# Mutating a minibinder against 5-carboxymethyl-2-hydroxymuconate isomerase

The target was 5-carboxymethyl-2-hydroxymuconate isomerase from Bacteroidota, possibly a single domain of it.

Target sequence: MPHLIVECSENILNKKSPDNLIKEIYNTVTAIDSFENNVMVRIIPYKHYTTLGTKDDFIYIFANILEGRTLENKKIFSKNVVTLLKNMFPDVPKISINIREFEKATFVNNSMI

Starting binder: SDENYGFTVAELEQAATHFLAYQAFARERDGESEAEIEAAVQADPEIRGHYEAFQAFRAERERRREERRRREEEQQ

Folding the sequences together gives this model.
Amino acid sequence: MPHLIVECSENILNKKSPDNLIKEIYNTVTAIDSFENNVMVRIIPYKHYTTLGTKDDFIYIFANILEGRTLENKKIFSKNVVTLLKNMFPDVPKISINIREFEKATFVNNSMI
Amino acid sequence: SDENYGFTVAELEQAATHFLAYQAFARERDGESEAEIEAAVQADPEIRGHYEAFQAFRAERERRREERRRREEEQQ
């Protein structure tokens, strides 16, 4: 179950509505990967930030993914998301994603109890 | 079990390329109905190629996914 936390400068949401941005990311992630509809996406806009010492726009995604996926699949996942965002925001100089794996043994949700 | 349903990395990257090209085309037509976008896709041979390739990938992935599910149920 991927959980994507989209951090961005506030102005990103003036260029693309939050709902449309979430939909585009959701559709991209679910189109290729085997996650089906088990994807969560949310956006945290920042009013106060620096982008390498400037006020330039940025997008940074923390993708939390259950352990056990291959390195190759994680690279495809990351590349697809950044490719989408580069296409949507060609003038944004900093677009990045990283993947953190979480341990299956310590993950619990309400359906498991 | 094989999370890629037997697709190679190259096949997955090709499918993603096709999907992302179609997605960009559809994004420029925000506000149009699915039927209108489909008609526009059919009218553009390049985008039609991307759309059809991605749809073929989706259909094959679904066939492989259902086959795996059926075999796993038979082995229980």

All structures and outcomes here were computed, and none was confirmed by experiment.

## L12F+L20Y+R61Y

This mutant came out far behind the starting binder in the prediction. Binder L12 had rested against target I32 and I76, and binder L20 against target T83 and L84, while binder R61 hydrogen-bonded to the target backbone at A31, I32 and D33. The aromatic rings may have been too bulky, but no reliable pose emerged to show it.

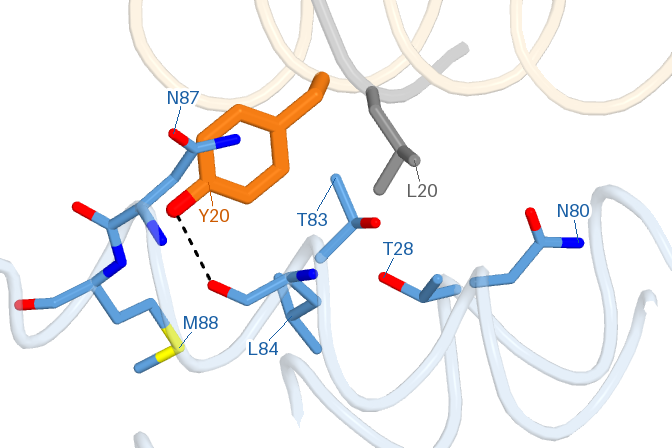
L20Y near target T83 and L84, with the old side chain gray, the new one orange and target residues blue. Each close-up shows one of several predicted models, with close polar atoms joined by dashes; the discussion ignores those that don't recur across predictions.

## E3I+L12M+L20E

Computed binding fell sharply, leaving the binder's placement uncertain. Isoleucine could not reproduce binder E3's salt bridge to target R69 or its hydrogen bonds to target N73 and the T70 backbone. L20E also put a charge where leucine had met target L84, a plausible further cost.

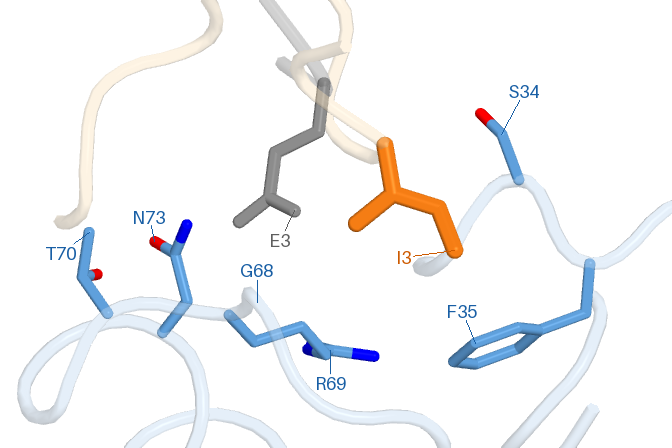
E3I beside target R69, T70 and N73.

## E3V+A16E+F19S

The mutant was a much poorer predicted binder, with no trustworthy docking. Besides losing E3's polar contacts, the binder gave up the F19 ring that had covered target N27, T28 and A31, and gained a carboxylate at position 16, opposite the target's hydrophobic I32.

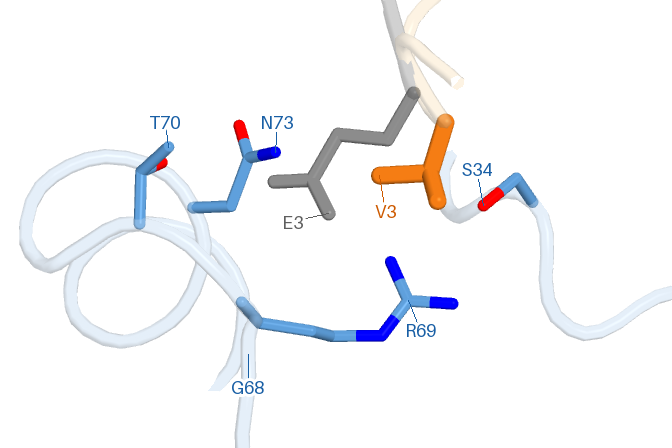
E3V overlaid on the earlier design's pose, near target R69 and N73.

## L12D+F54G+R61N

These mutations were predicted to destabilize the complex severely, and no clear pose remained. All the original side chains had met target I32 or its backbone. Charging one, removing another and shortening the third probably left that patch poorly covered.

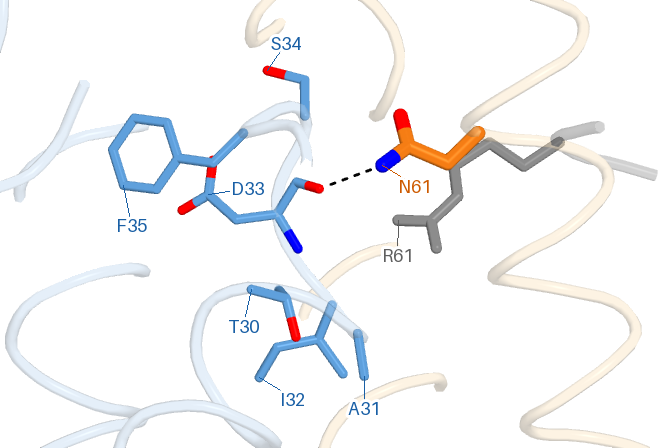
R61N near target A31, I32 and D33.

## L20S+F57R+R65N

The mutant was predicted to bind far more weakly and could not be placed reliably. Binder L20 and F57 had offered nonpolar surface to target L84 and I32, respectively, and binder R65 had paired with target E36. The replacements seemed ill suited to those roles.

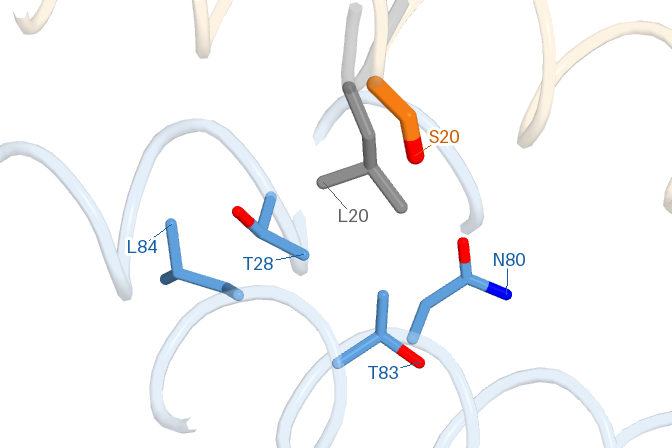
L20S opposite target T83 and L84.

## E3D+A15S+R27Q

Computed binding went down. The shorter binder D3 had no lasting hold on the target. Binder Q27 still touched target M88 and found a hydrogen bond to target K16, but lost arginine's salt bridge to target E24 and hydrogen bond to target N87. Binder position 15 only grazed target I32 either way, so the other mutations were likelier causes.

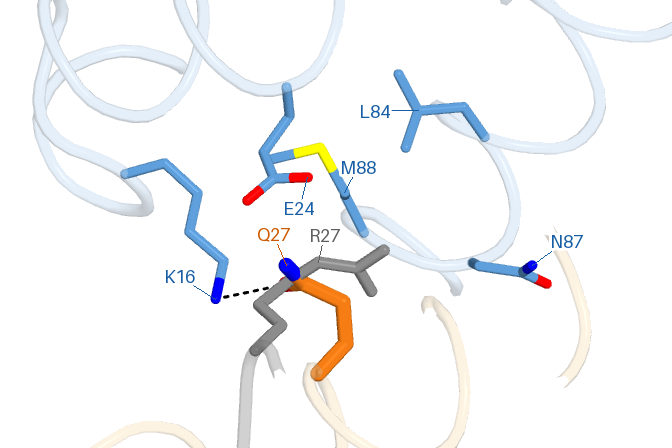
R27Q among target K16, E24, N87 and M88.

## A15H+A16F+R61M

This mutant finished far behind in the prediction, without a dependable pose. Phenylalanine may have crowded the spot where binder A16 met target I32, and methionine's side chain could not donate binder R61's hydrogen bonds. The starting binder remained the working design.

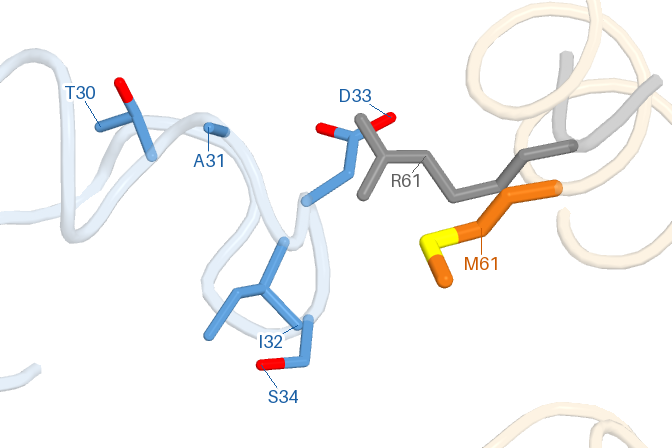
R61M near target A31, I32 and D33.

## A16S+E32Q+Q55M

The mutant came out ahead in the prediction and became the working design. Binder S16 kept alanine's contact with target I32 and added a hydrogen bond to target N80, which binder L20 now touched too, although binder F54 slipped off target I32. Binder positions 32 and 55 had no regular target contact, so the small hydroxyl-bearing serine was the likeliest contributor, though it was not tested alone.

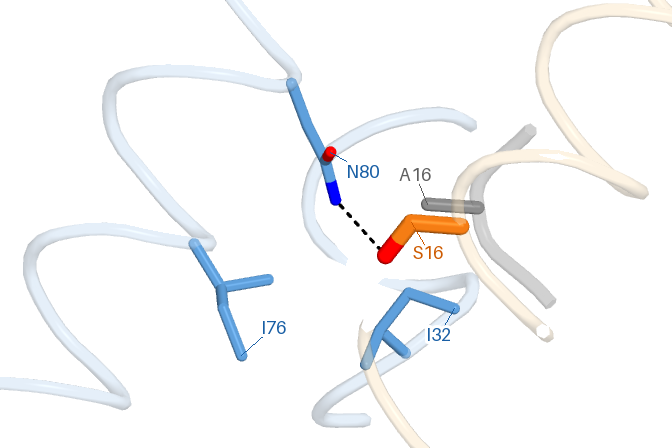
A16S near target I32, I76 and N80.

## T8S+Q23R+D30E

Computed binding went up, and these mutations were carried forward too. Binder Q23 had only brushed target E24 and N27 in the working design, whereas R23 formed a salt bridge with that glutamate. Binder E30 just reached target N20, and binder S8 stayed clear. The new charge pair offered the simplest explanation.

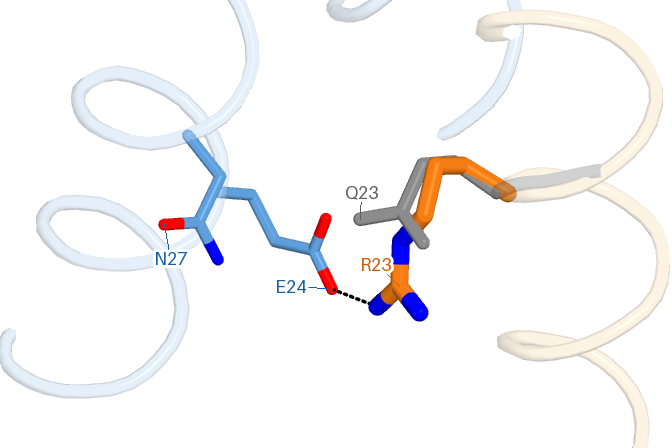
Q23R facing target E24 and N27.

## S16A+R23Q+E30D

Restoring these starting residues gave a poorer predicted binder. Binder A16 lost the hydrogen bond to target N80, and binder Q23 met target E24 and T28 through hydrogen bonds, with no salt bridge. Binder R61 also lost the salt bridge it had been making with target D33. This supported the earlier readings without separating them.

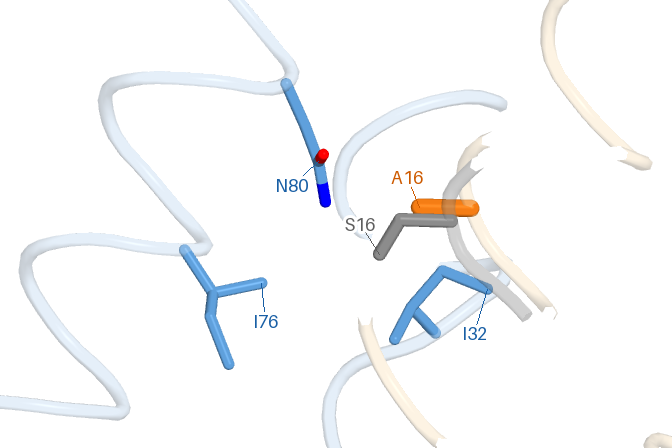
S16A near target I32 and N80.

## L20F+A24M+E30D

The mutant was predicted to bind much more weakly. Binder F20 spread beyond target N80 and T83 to T28 and L84, and binder M24 settled against target N87. However, binder S16 came off target I32, F19 off target N27, and R61 lost its pairing with target D33. The added bulk may have pushed its neighbors out of place.

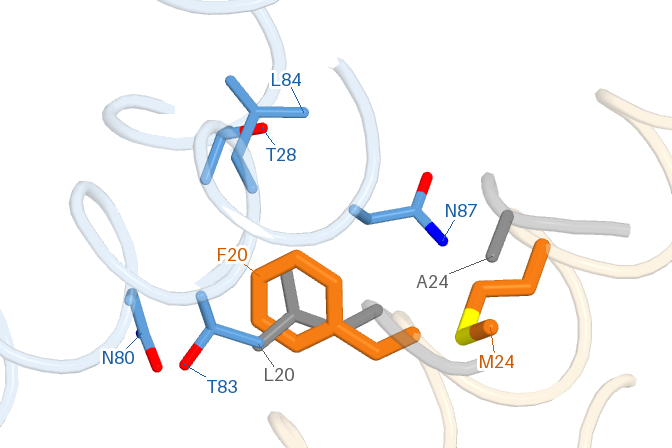
L20F+A24M near target T28, N80, T83, L84 and N87.

## L12I+R27S+E30I

These mutations were predicted to destabilize the complex. Binder I12 kept leucine's partners, target I32 and I76, and binder I30 lay against target K16 and N20. Binder S27, though, no longer reached target E24 or N87, perhaps the main loss. Binder S16 also left target I32, and R61's salt bridge broke.

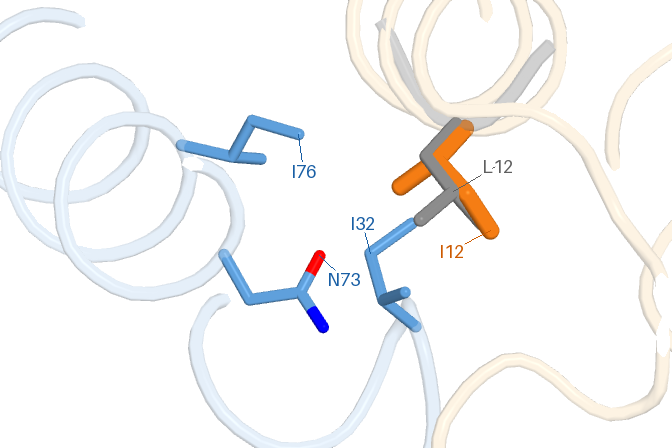
L12I beside target I32, N73 and I76.

## E3K+R23I+F54L

Computed binding dropped steeply. Binder K3 faced target R69 with like charge where there had been a salt bridge, binder I23 could not pair with target E24, and binder L54 lost phenylalanine's contact with target A31. Binder S16, F19 and R61 lost contacts as well, so the damage was probably shared.

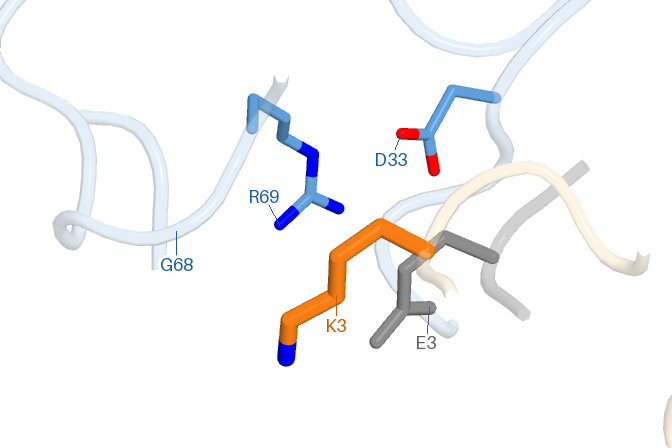
E3K near target D33 and R69.

## L12I+F19E+E30D

The mutant was a far poorer predicted binder and had no credible pose. L12I and E30D had each appeared in mutants that still docked, which cast suspicion on F19E, a charge in place of the ring lying across target N27, T28 and A31.

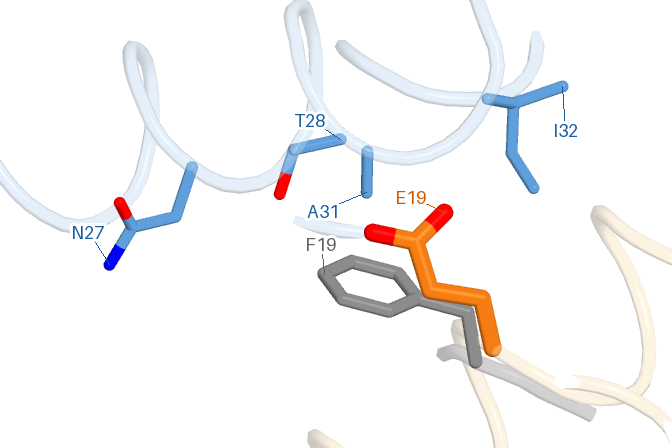
F19E opposite target N27, T28 and A31.

## R23A+E30Y+F54Y

Computed binding was essentially unchanged, and the working design was retained. Binder A23 gave up the salt bridge to target E24. Binder Y30 leaned on and hydrogen-bonded to target N20, while binder Y54 stayed on target A31 and added a hydrogen bond to its backbone. These gains may have offset the loss; either way, R23 was not indispensable.

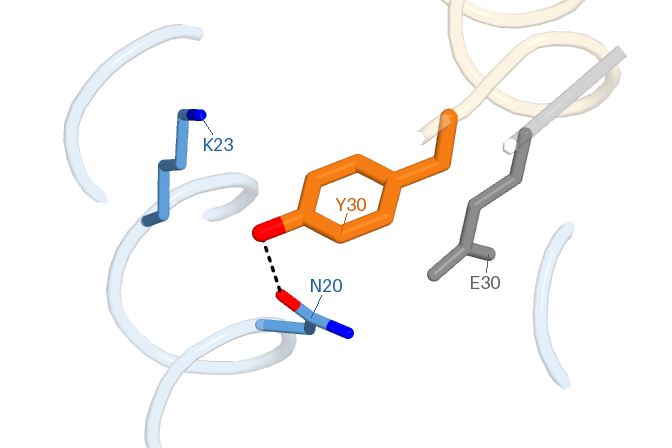
E30Y beside target N20 and K23.

## E13D+R27Y+R61M

This mutant fell behind in the prediction. Binder D13 traded contact with target I76 for a salt bridge to target K79, and binder Y27 lay against target E24, L84, N87 and M88. Yet the arginines' salt bridges to target E24 and D33 vanished, and binder S16 left target I32. Broader packing apparently could not compensate.

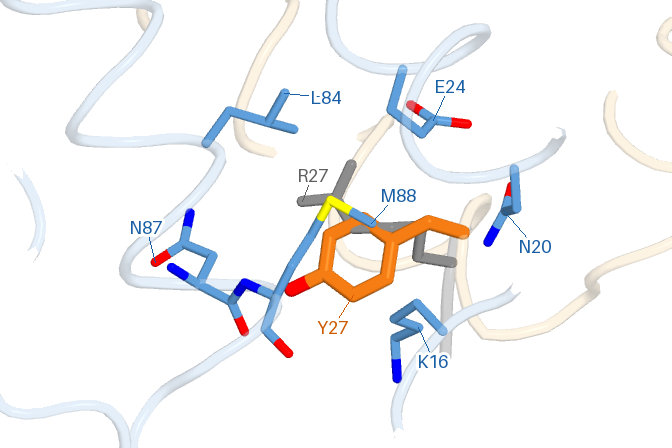
R27Y among target E24, L84, N87 and M88.

## E38M+Q42M+D44N

The mutant was predicted to bind more tightly and became the working design. These binder positions, in the second helix and the following loop, made no persistent target contact before or after, so contacts did not explain the gain. Reduced negative charge or a steadier fold might have contributed.

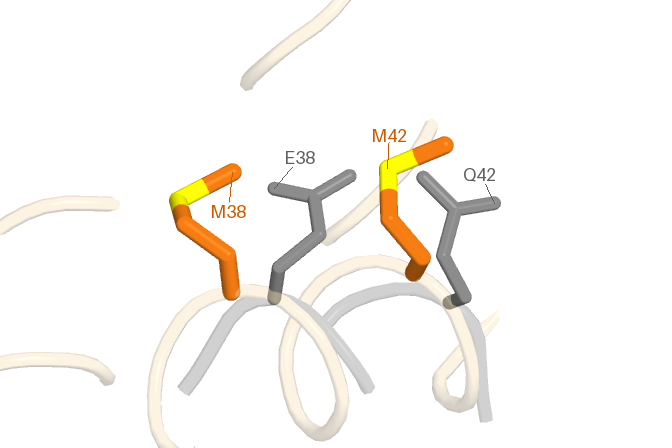
E38M+Q42M, with no target residue near enough to be drawn.

## E13Y+F19P+R58I

Computed binding plunged, and the binder's position became uncertain. Binder E13 had touched target I76, while binder R58 had only skimmed target T30 and A31. F19P was the strongest suspect, since proline both removed the ring and probably distorted the binder's first helix.

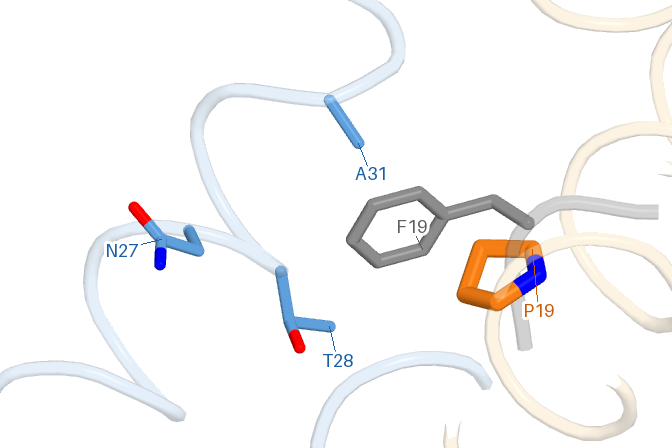
F19P overlaid on the earlier design's pose, near target N27, T28 and A31.

## E3D+F19Y+E30R

The mutant came out behind in the prediction. Binder Y19 preserved phenylalanine's contacts, but binder D3 lost touch with target R69 and N73. Binder E30 had by now paired with target K16, so R30 brought like charges together. Binder R61's salt bridge also disappeared. The charged positions seemed likelier causes than the tyrosine.

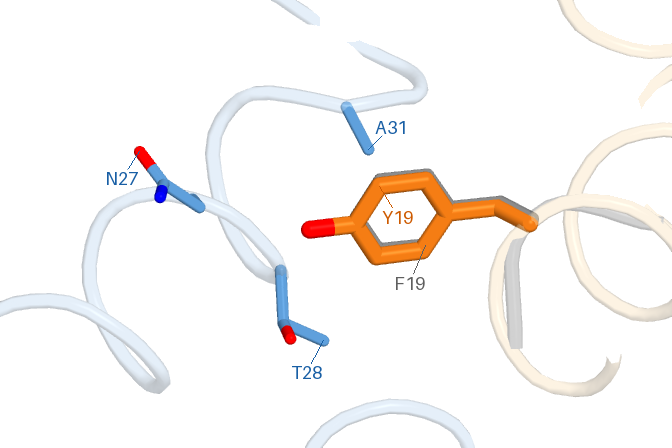
F19Y against target N27, T28 and A31.

## The final design

The best design combined A16S+E32Q+Q55M, T8S+Q23R+D30E and E38M+Q42M+D44N. It was a far better predicted binder than the start, with a confidently modelled interface.

Final binder: SDENYGFSVAELEQASTHFLAYRAFAREREGQSEAEIMAAVMANPEIRGHYEAFMAFRAERERRREERRRREEEQQ

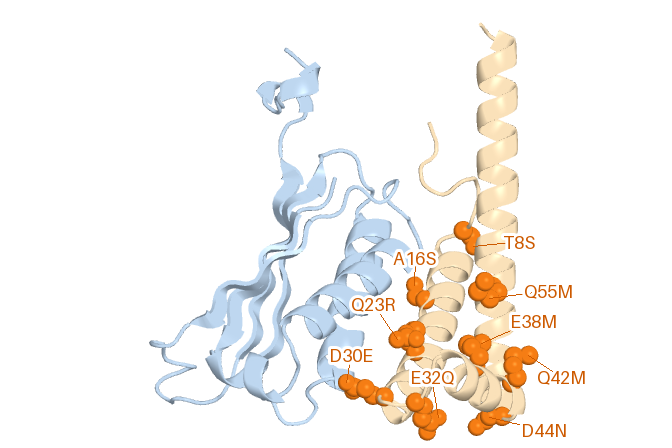
The final complex, with the target pale blue, the binder pale orange and side chains that differ from the start as orange spheres.

Every mutant combined several mutations, so preferences at single positions remained inferences. The predictions favored a nonpolar center, with binder L12 and F57 against target I32, F54 on target A31, and an aromatic ring at binder position 19 across target N27, T28 and A31. Near target N80, they favored a small hydrogen-bonding serine at binder position 16 and leucine at 20.

Around that center they favored long side chains of complementary charge: binder E3 near target R69 and N73, R27 and the more replaceable R23 at target E24, E30 at target K16, and R61 at target D33 and the adjoining backbone. Tyrosines at binder positions 30 and 54 appeared tolerable.

The predictions disfavored mutants that put charge or extra bulk at binder positions 12, 16 or 20, removed the ring at 19, shortened E3, replaced R27 or R61, or set positive charges against target K16 or R69.